Engineer: How does a minibinder grip a mostly β-strand surface where aromatic side chains lie among charged groups and exposed backbone? That is the problem posed by this class B sortase from Catenibacterium.

Target sequence: INEDIIGWIYIPNTNIDYALLKGKTNDTYIHTNYEKKYSFGGSIFLDEDNNASLTDSNTIIYGHNMKNGAMFANIKKFADHDYFINHPKVYIYLPDGSINVYSVYSTKIIDARSDYYLKDIDYASYVANAKSSAKQSRDVDTQNGAPLLLLSTCYAPDTTTRSVLFARLEKNVK

Starting binder sequence: MREELLEALRELVDSGINLEDVKIKEIKVDDQIVYSAEFTSDGKRFVLYAFRNELTGRIVIALFQR

In silico complex, binder last:
């Protein structure tokens, strides 16, 4: 068993259905699969500075934009209105026996160097900025400051732009 | 899905893994039911999930160490 597996991420009715890994750095799983062997597509992995418990104010998860549609290649499809409204939830199955349910609230293209990748954030301004000029967005309940989730395509040498999906924790089910 | 979870547990036993203190539960998540099993093996605690990928029809069996 790979001890770096910290959960399983699933978006219903999409190809996103993968083990979620955390290595020591963001380079550990960029081209390494869950068996710790070379893979061009790598793994879906948690940001090096996030807690594996997913309790940070903003949790960042990365995956490659694969030409064959694997990994996070289909994040860009959320820019389509029908796709956005038909895929409203992200599920993360956790080792403690619980499931985190996140509600998707925005999708757009952002710069990899942007403040959207900060882990300690001002909740209200982050959410407002995430919805600003979004390709698709919906209203979210802004009470209580629930943990936020960013699903992002990986860094590529020729571009700093990333397709992203913004979500917030709706509930933890046991 | 409960049967698929039980088969996954049986496959672990058949491969030589000792299962102790097995607890199976049904988790109702939105409009889905997910089955999980928690168990101890060699002093370590594990969680096993079974659910269906609605797009592909595939059964996902995910095993974690707690």
């Amino acid at each position: 068993i790979n001890e770096d597996i910290i959960g399983w991420i699933y978006i219903p009715n999409t190809n996103i259905d993968y083990a979620l890994l955390k290595g020591k750095t963001n380079d550990t799983y960029i081209h390494t699969n869950y068996e710790k062997k070379y893979s061009f597509g790598g793994s879906i992995f948690l940001d090096e500075d996030n807690n594996a418990s997913l309790t940070d104010s903003n949790t960042i998860i990365y995956g490659h934009n694969m030409k064959n549609g694997a990994m996070f290649a289909n994040i860009k499809k959320f820019a389509d209105h029908d796709y956005f409204i038909n895929h409203p939830k992200v599920y993360i199955y956790l080792p403690d026996g619980s499931i985190n349910v996140y509600s998707v609230y925005s999708t757009k293209i952002i710069d990899a160097r942007s403040d959207y990748y900060l882990k300690d954030i001002d909740y209200a301004s982050y959410v407002a900025n995430a919805k600003s000029s979004a390709k698709q967005s919906r209203d979210v309940d802004t009470q209580n400051g629930a943990p936020l989730l960013l699903l992002s395509t990986c860094y590529a040498p020729d571009t700093t732009t990333r397709s992203v999906l913004f979500a917030r924790l709706e509930k933890n089910v046991k | 899905m409960r049967e698929e979870l039980l088969e996954a547990l049986r496959e672990l036993v058949d491969s030589g893994i000792n299962l102790e203190d097995v607890k199976i539960k049904e988790i109702k998540v939105d409009d889905q039911i997910v089955y999980s099993a928690e168990f101890t093996s060699d002093g370590k605690r594990f969680v096993l999930y079974a659910f269906r990928n609605e797009l592909t029809g595939r059964i996902v069996i995910a095993l974690f160490q707690r």

Analyst: The starting binder lays its own strands across that surface. The structures are models, and computation, not measurement, decides whether each change strengthens, weakens or maintains binding.

Engineer: What does Q32W do in the binder's second strand?

Analyst: It is predicted to be tolerated. Glutamine only grazes target Y10, P12 and Y93, while tryptophan rests against Y10, P12 and Y91. The added contact brings no clear benefit, so the starting design stays.

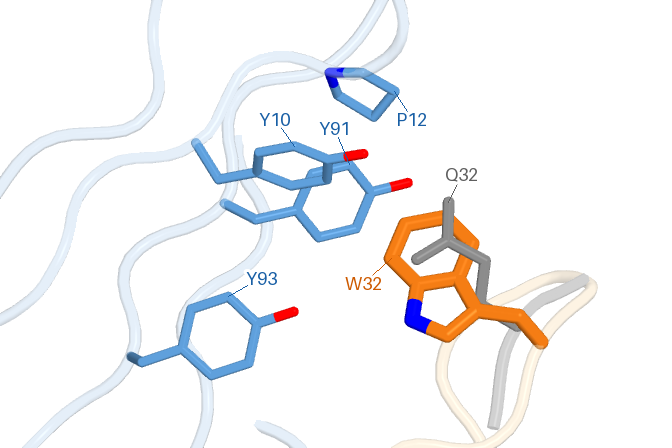
Q32W near target Y10, P12, Y91 and Y93, with the old side chain gray, the new one orange and target residues blue. These views use one predicted model apiece and draw its polar contacts as dashes; some don't hold up in repeat predictions, and the text doesn't count them.

Engineer: And F51V, in the third strand?

Analyst: This candidate is a poorer predicted binder and is dropped. Phenylalanine spans target W8, Y10 and Y93, but valine reaches only Y93. Binder E54 also loses its backbone hydrogen bond to Y10. Valine is probably too short to cover this aromatic patch.

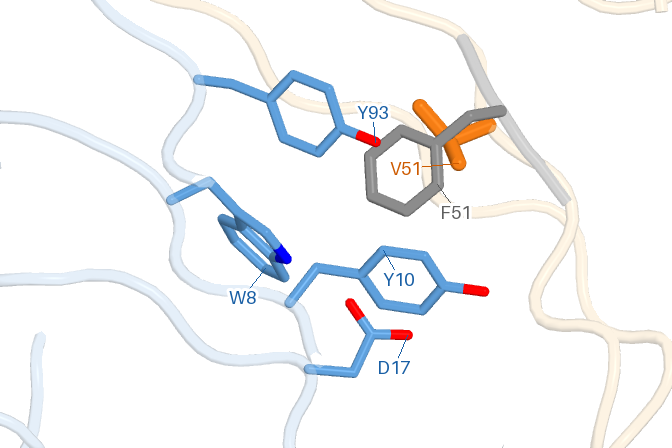
F51V with target W8, Y10, D17 and Y93.

Engineer: What about D30E/F51Q/A62S?

Analyst: The trio is predicted to be severely damaging and is discarded. Originally, the binder's loop residue D30 forms salt bridges with target K89 and K171 and a hydrogen bond with Y91, while binder F51 and A62 both touch W8. The candidate has no reliable modelled placement, so neither its contacts nor the responsible change can be identified.

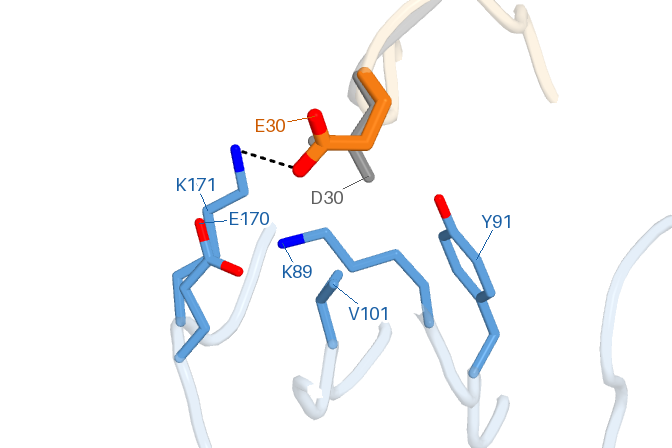
D30E with target K89, Y91, V101, E170 and K171.

Engineer: How does V60I fare in the fourth strand?

Analyst: It is predicted to leave binding about level. Isoleucine keeps valine's contact with target W8 and extends to D17, though an extra methyl group offers a carboxylate little. Valine stays.

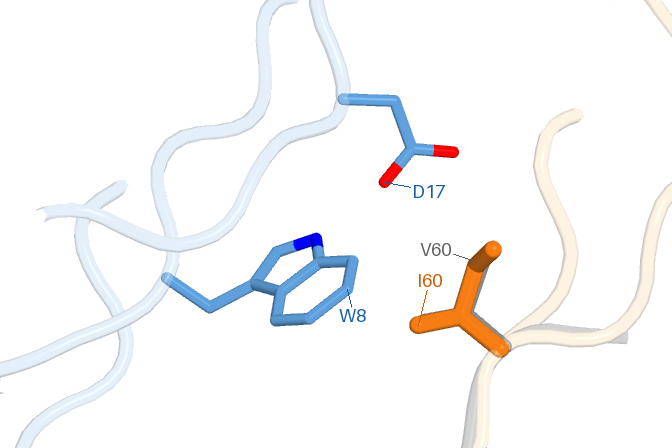
V60I beside target W8 and D17.

Engineer: And A62F, along the same strand?

Analyst: It is predicted to boost binding. Alanine touches only target W8, whereas phenylalanine reaches both W8 and Y93, plausibly filling spare room between them. Binder F64 also gains contact with target Y93 and L94. This becomes the best design so far.

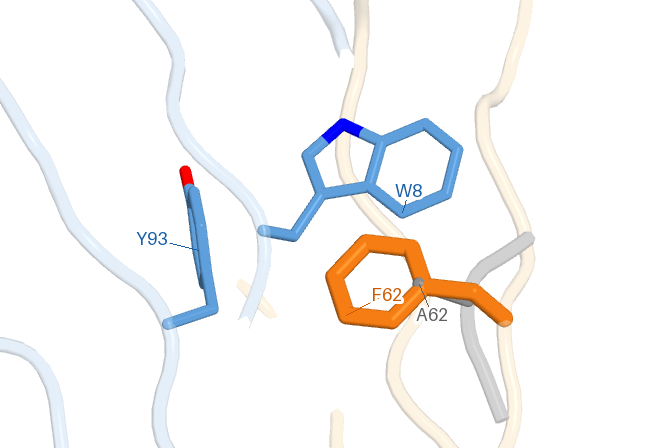
A62F with target W8 and Y93.

Engineer: On that background, what comes of Q32I/Y49F/E54A?

Analyst: The result is a better predicted binder, and all three carry forward. Isoleucine at 32 trades a hydrogen bond to target Y91 for nonpolar contact with Y10 and Y91. At 49, in the third strand, phenylalanine still lies on target Y93 and G97 but gives up hydrogen bonds to the backbone of L94, G97 and S98. Alanine in the loop at 54 loses a hydrogen bond to target N13 and keeps the backbone one to Y10. Those lost bonds appear dispensable together, but no single change can be credited.

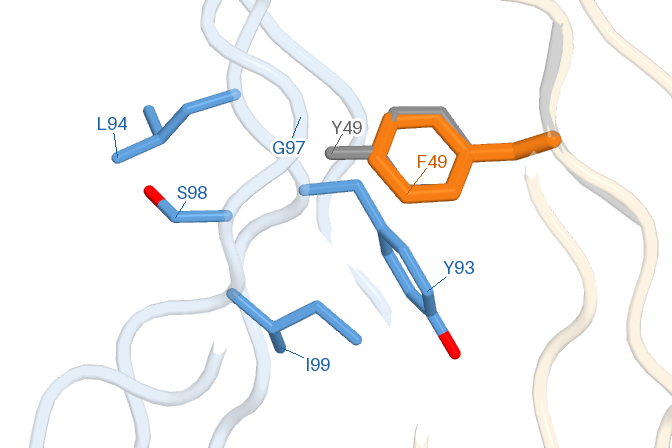
Y49F with target Y93, L94, G97, S98 and I99.

Engineer: What does F64L do in the fourth strand?

Analyst: It is predicted to be strongly advantageous, giving a new best design so far. Leucine keeps the contacts with target G7, Y93, L94 and P95 and lets go of I5. Binder V47 now reaches target P95 and binder K25 meets K174, while F51 leaves W8. The smaller side chain may let the strands settle more comfortably, though the contacts alone don't explain so large a gain.

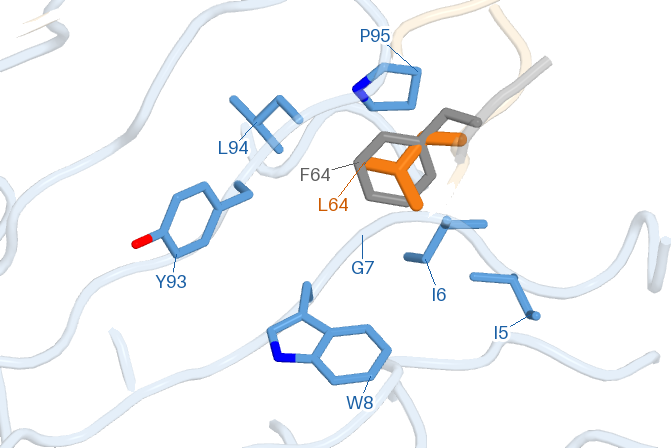
F64L among target I5, I6, G7, W8, Y93, L94 and P95.

Engineer: And the same swap at F49L?

Analyst: It is predicted to diminish binding sharply, so F49 stays. The ring covers target Y93 and G97, while leucine merely brushes Y93. Glycine leaves its backbone exposed, and a flat ring probably fits there better than a branched chain.

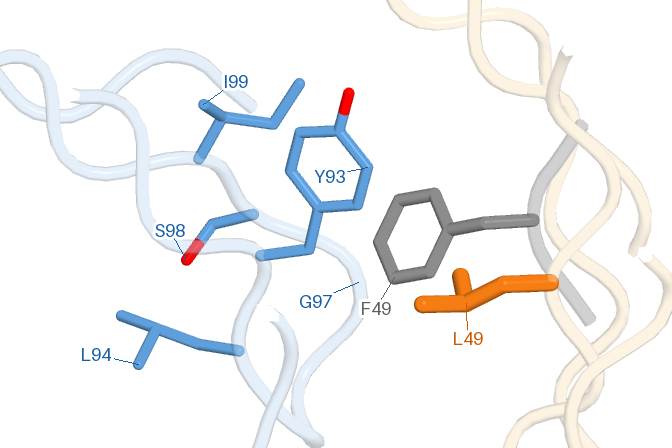
F49L with target Y93, L94, G97, S98 and I99.

Engineer: What about R66N, at the binder's C-terminus?

Analyst: It is predicted to be tolerated. Arginine touches target D96 but sits near the like charge of K174. Asparagine removes that pairing and touches P95 instead. With no clear gain, arginine remains.

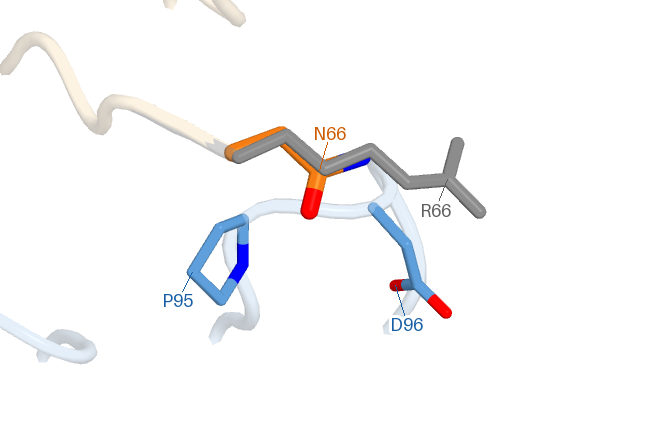
R66N beside target P95 and D96.

Engineer: How does L64Y compare?

Analyst: It is a far poorer predicted binder, and leucine is retained. Tyrosine touches target I5, G7, L94 and P95 and adds hydrogen bonds to the backbone of G7, W8 and Y93. However, it loses leucine's nonpolar contact with Y93, and binder V47 leaves P95. Ring bulk and the cost of stripping water from a hydroxyl may outweigh the new bonds.

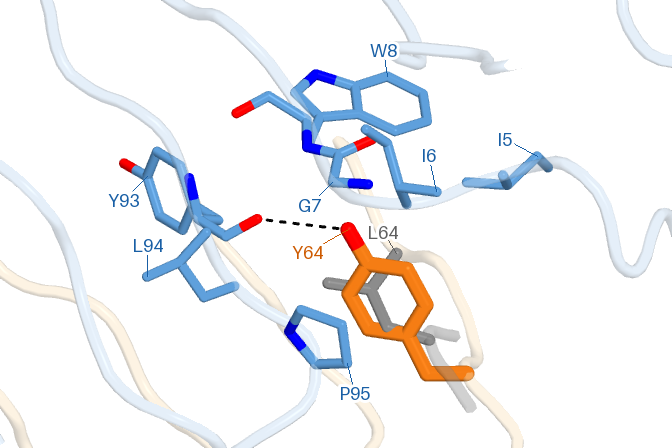
L64Y among target I5, I6, G7, W8, Y93, L94 and P95.

Engineer: And L55M, in the loop after the third strand?

Analyst: Predicted binding is essentially unchanged. Both side chains lean on target N13 and T14, a polar loop that seems indifferent between these similarly sized residues. The change is not kept.

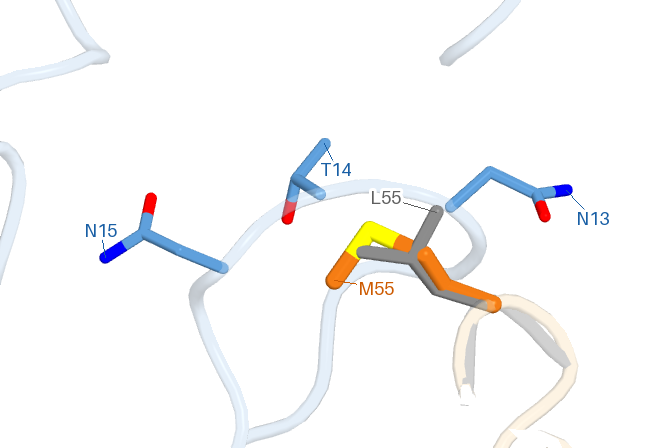
L55M near target N13, T14 and N15.

Engineer: What happens with F46I/F51N/F62R?

Analyst: The combination is predicted to be damaging and is set aside. In the third strand, position 46 loses its faint contact with target I1. Asparagine at 51 replaces a ring's contact with target Y10 and Y93 with a hydrogen bond to Y93. Arginine at 62 still touches target W8 and Y93 and adds a salt bridge to D17. Losing aromatic cover may be the cost, but the changes aren't separated.

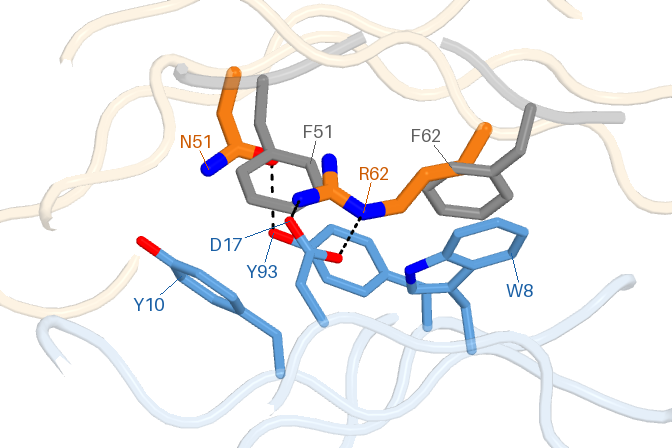
F62R and F51N with target W8, Y10, D17 and Y93.

Engineer: And F49Q/F51Y/L63I?

Analyst: This is a poorer predicted binder, so none carries forward. Glutamine at 49 exchanges the ring's contact with target Y93 and G97 for a hydrogen bond to the G97 backbone. Tyrosine at 51 keeps target Y10 and Y93, reaches W8 and hydrogen-bonds to W8 and D17. In the fourth strand, isoleucine at 63 loosens contact with target I1. Given F49L, the missing ring at 49 is a suspect, though unproven here.

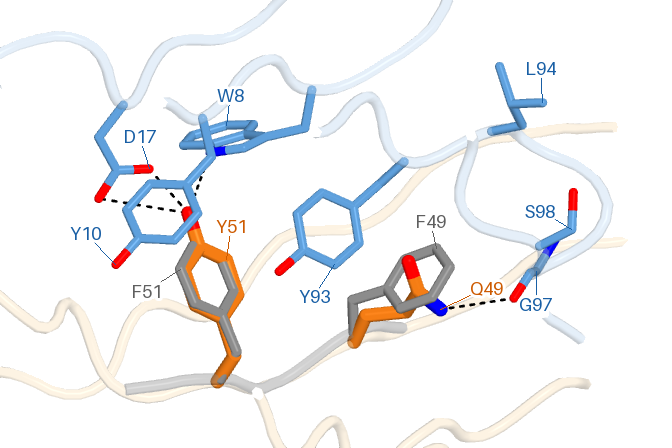
F51Y and F49Q with target W8, Y10, D17, Y93, L94, G97 and S98.

Engineer: What does I32L do?

Analyst: It is predicted to be tolerated. Both isomers sit against target Y10 and Y91, so the branching appears to matter little. Isoleucine stays.

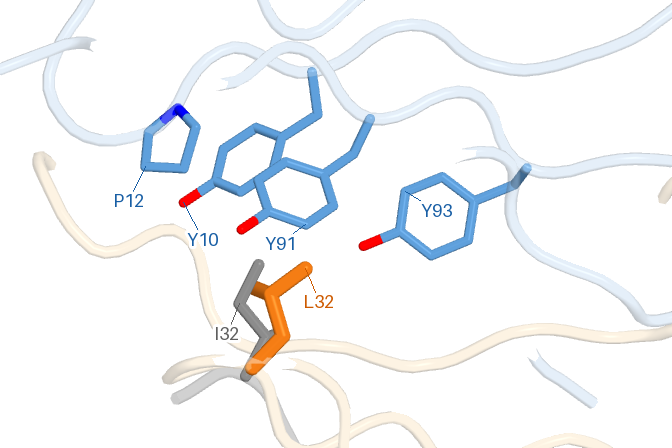
I32L with target Y10, P12, Y91 and Y93.

Engineer: What about reversing a charge with R66E?

Analyst: It is predicted to be neutral and is not adopted. Glutamate still touches target D96, adds P95 and ends the like-charge pairing with K174. Since positive, uncharged and negative residues fare alike, charge here probably contributes little.

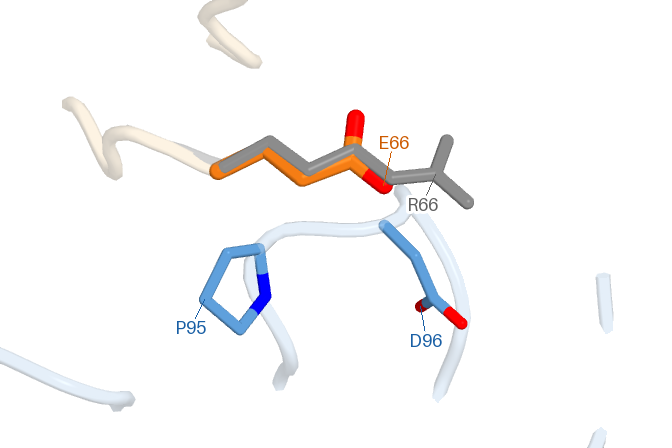
R66E beside target P95 and D96.

Engineer: And F46Y?

Analyst: This change is predicted to be tolerated, without displacing the best design so far. Phenylalanine scarcely reaches target I1 and tyrosine makes no lasting contact, suggesting a peripheral position.

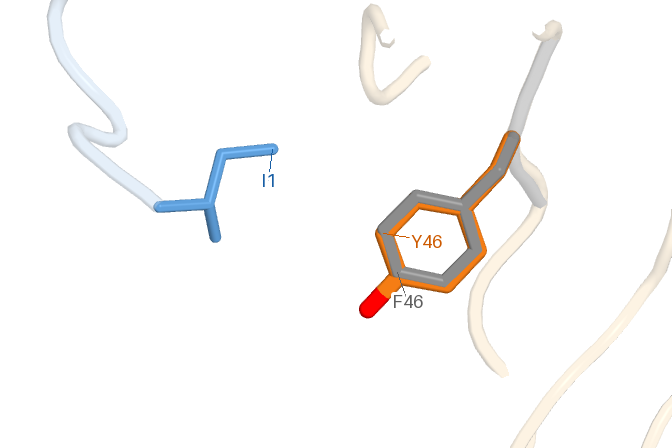
F46Y near target I1.

Engineer: Which design comes out on top?

Analyst: The one carrying Q32I/Y49F/E54A/A62F/F64L. It is a far better predicted binder than the start, with a confidently modelled interface.

Final binder sequence: MREELLEALRELVDSGINLEDVKIKEIKVDDIIVYSAEFTSDGKRFVLFAFRNALTGRIVIFLLQR

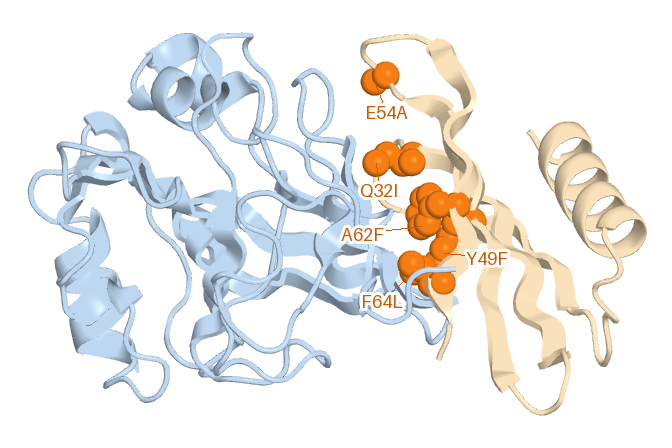
The whole final complex, with the target pale blue, the binder pale orange and side chains that differ from the start as orange spheres.

Engineer: What does this target want from a binder?

Analyst: The predictions favor close nonpolar cover of target W8, Y10, Y93 and the G97 backbone, supplied by phenylalanines at binder positions 49, 51 and 62. At binder 64, beside target G7, L94 and P95, they favor leucine over either ring tried. Binder 32 accepts several hydrophobic shapes against target Y10 and Y91. Binder D30 pairs with target K89 and K171, although its contribution is never isolated, and binder 46, 55, 60 and 66 tolerate the single changes tried.

The predictions argue against shrinking binder 49 or 51 to an aliphatic side chain, placing tyrosine at 64, or trading the central rings for polar groups on the promise of extra hydrogen bonds or a salt bridge.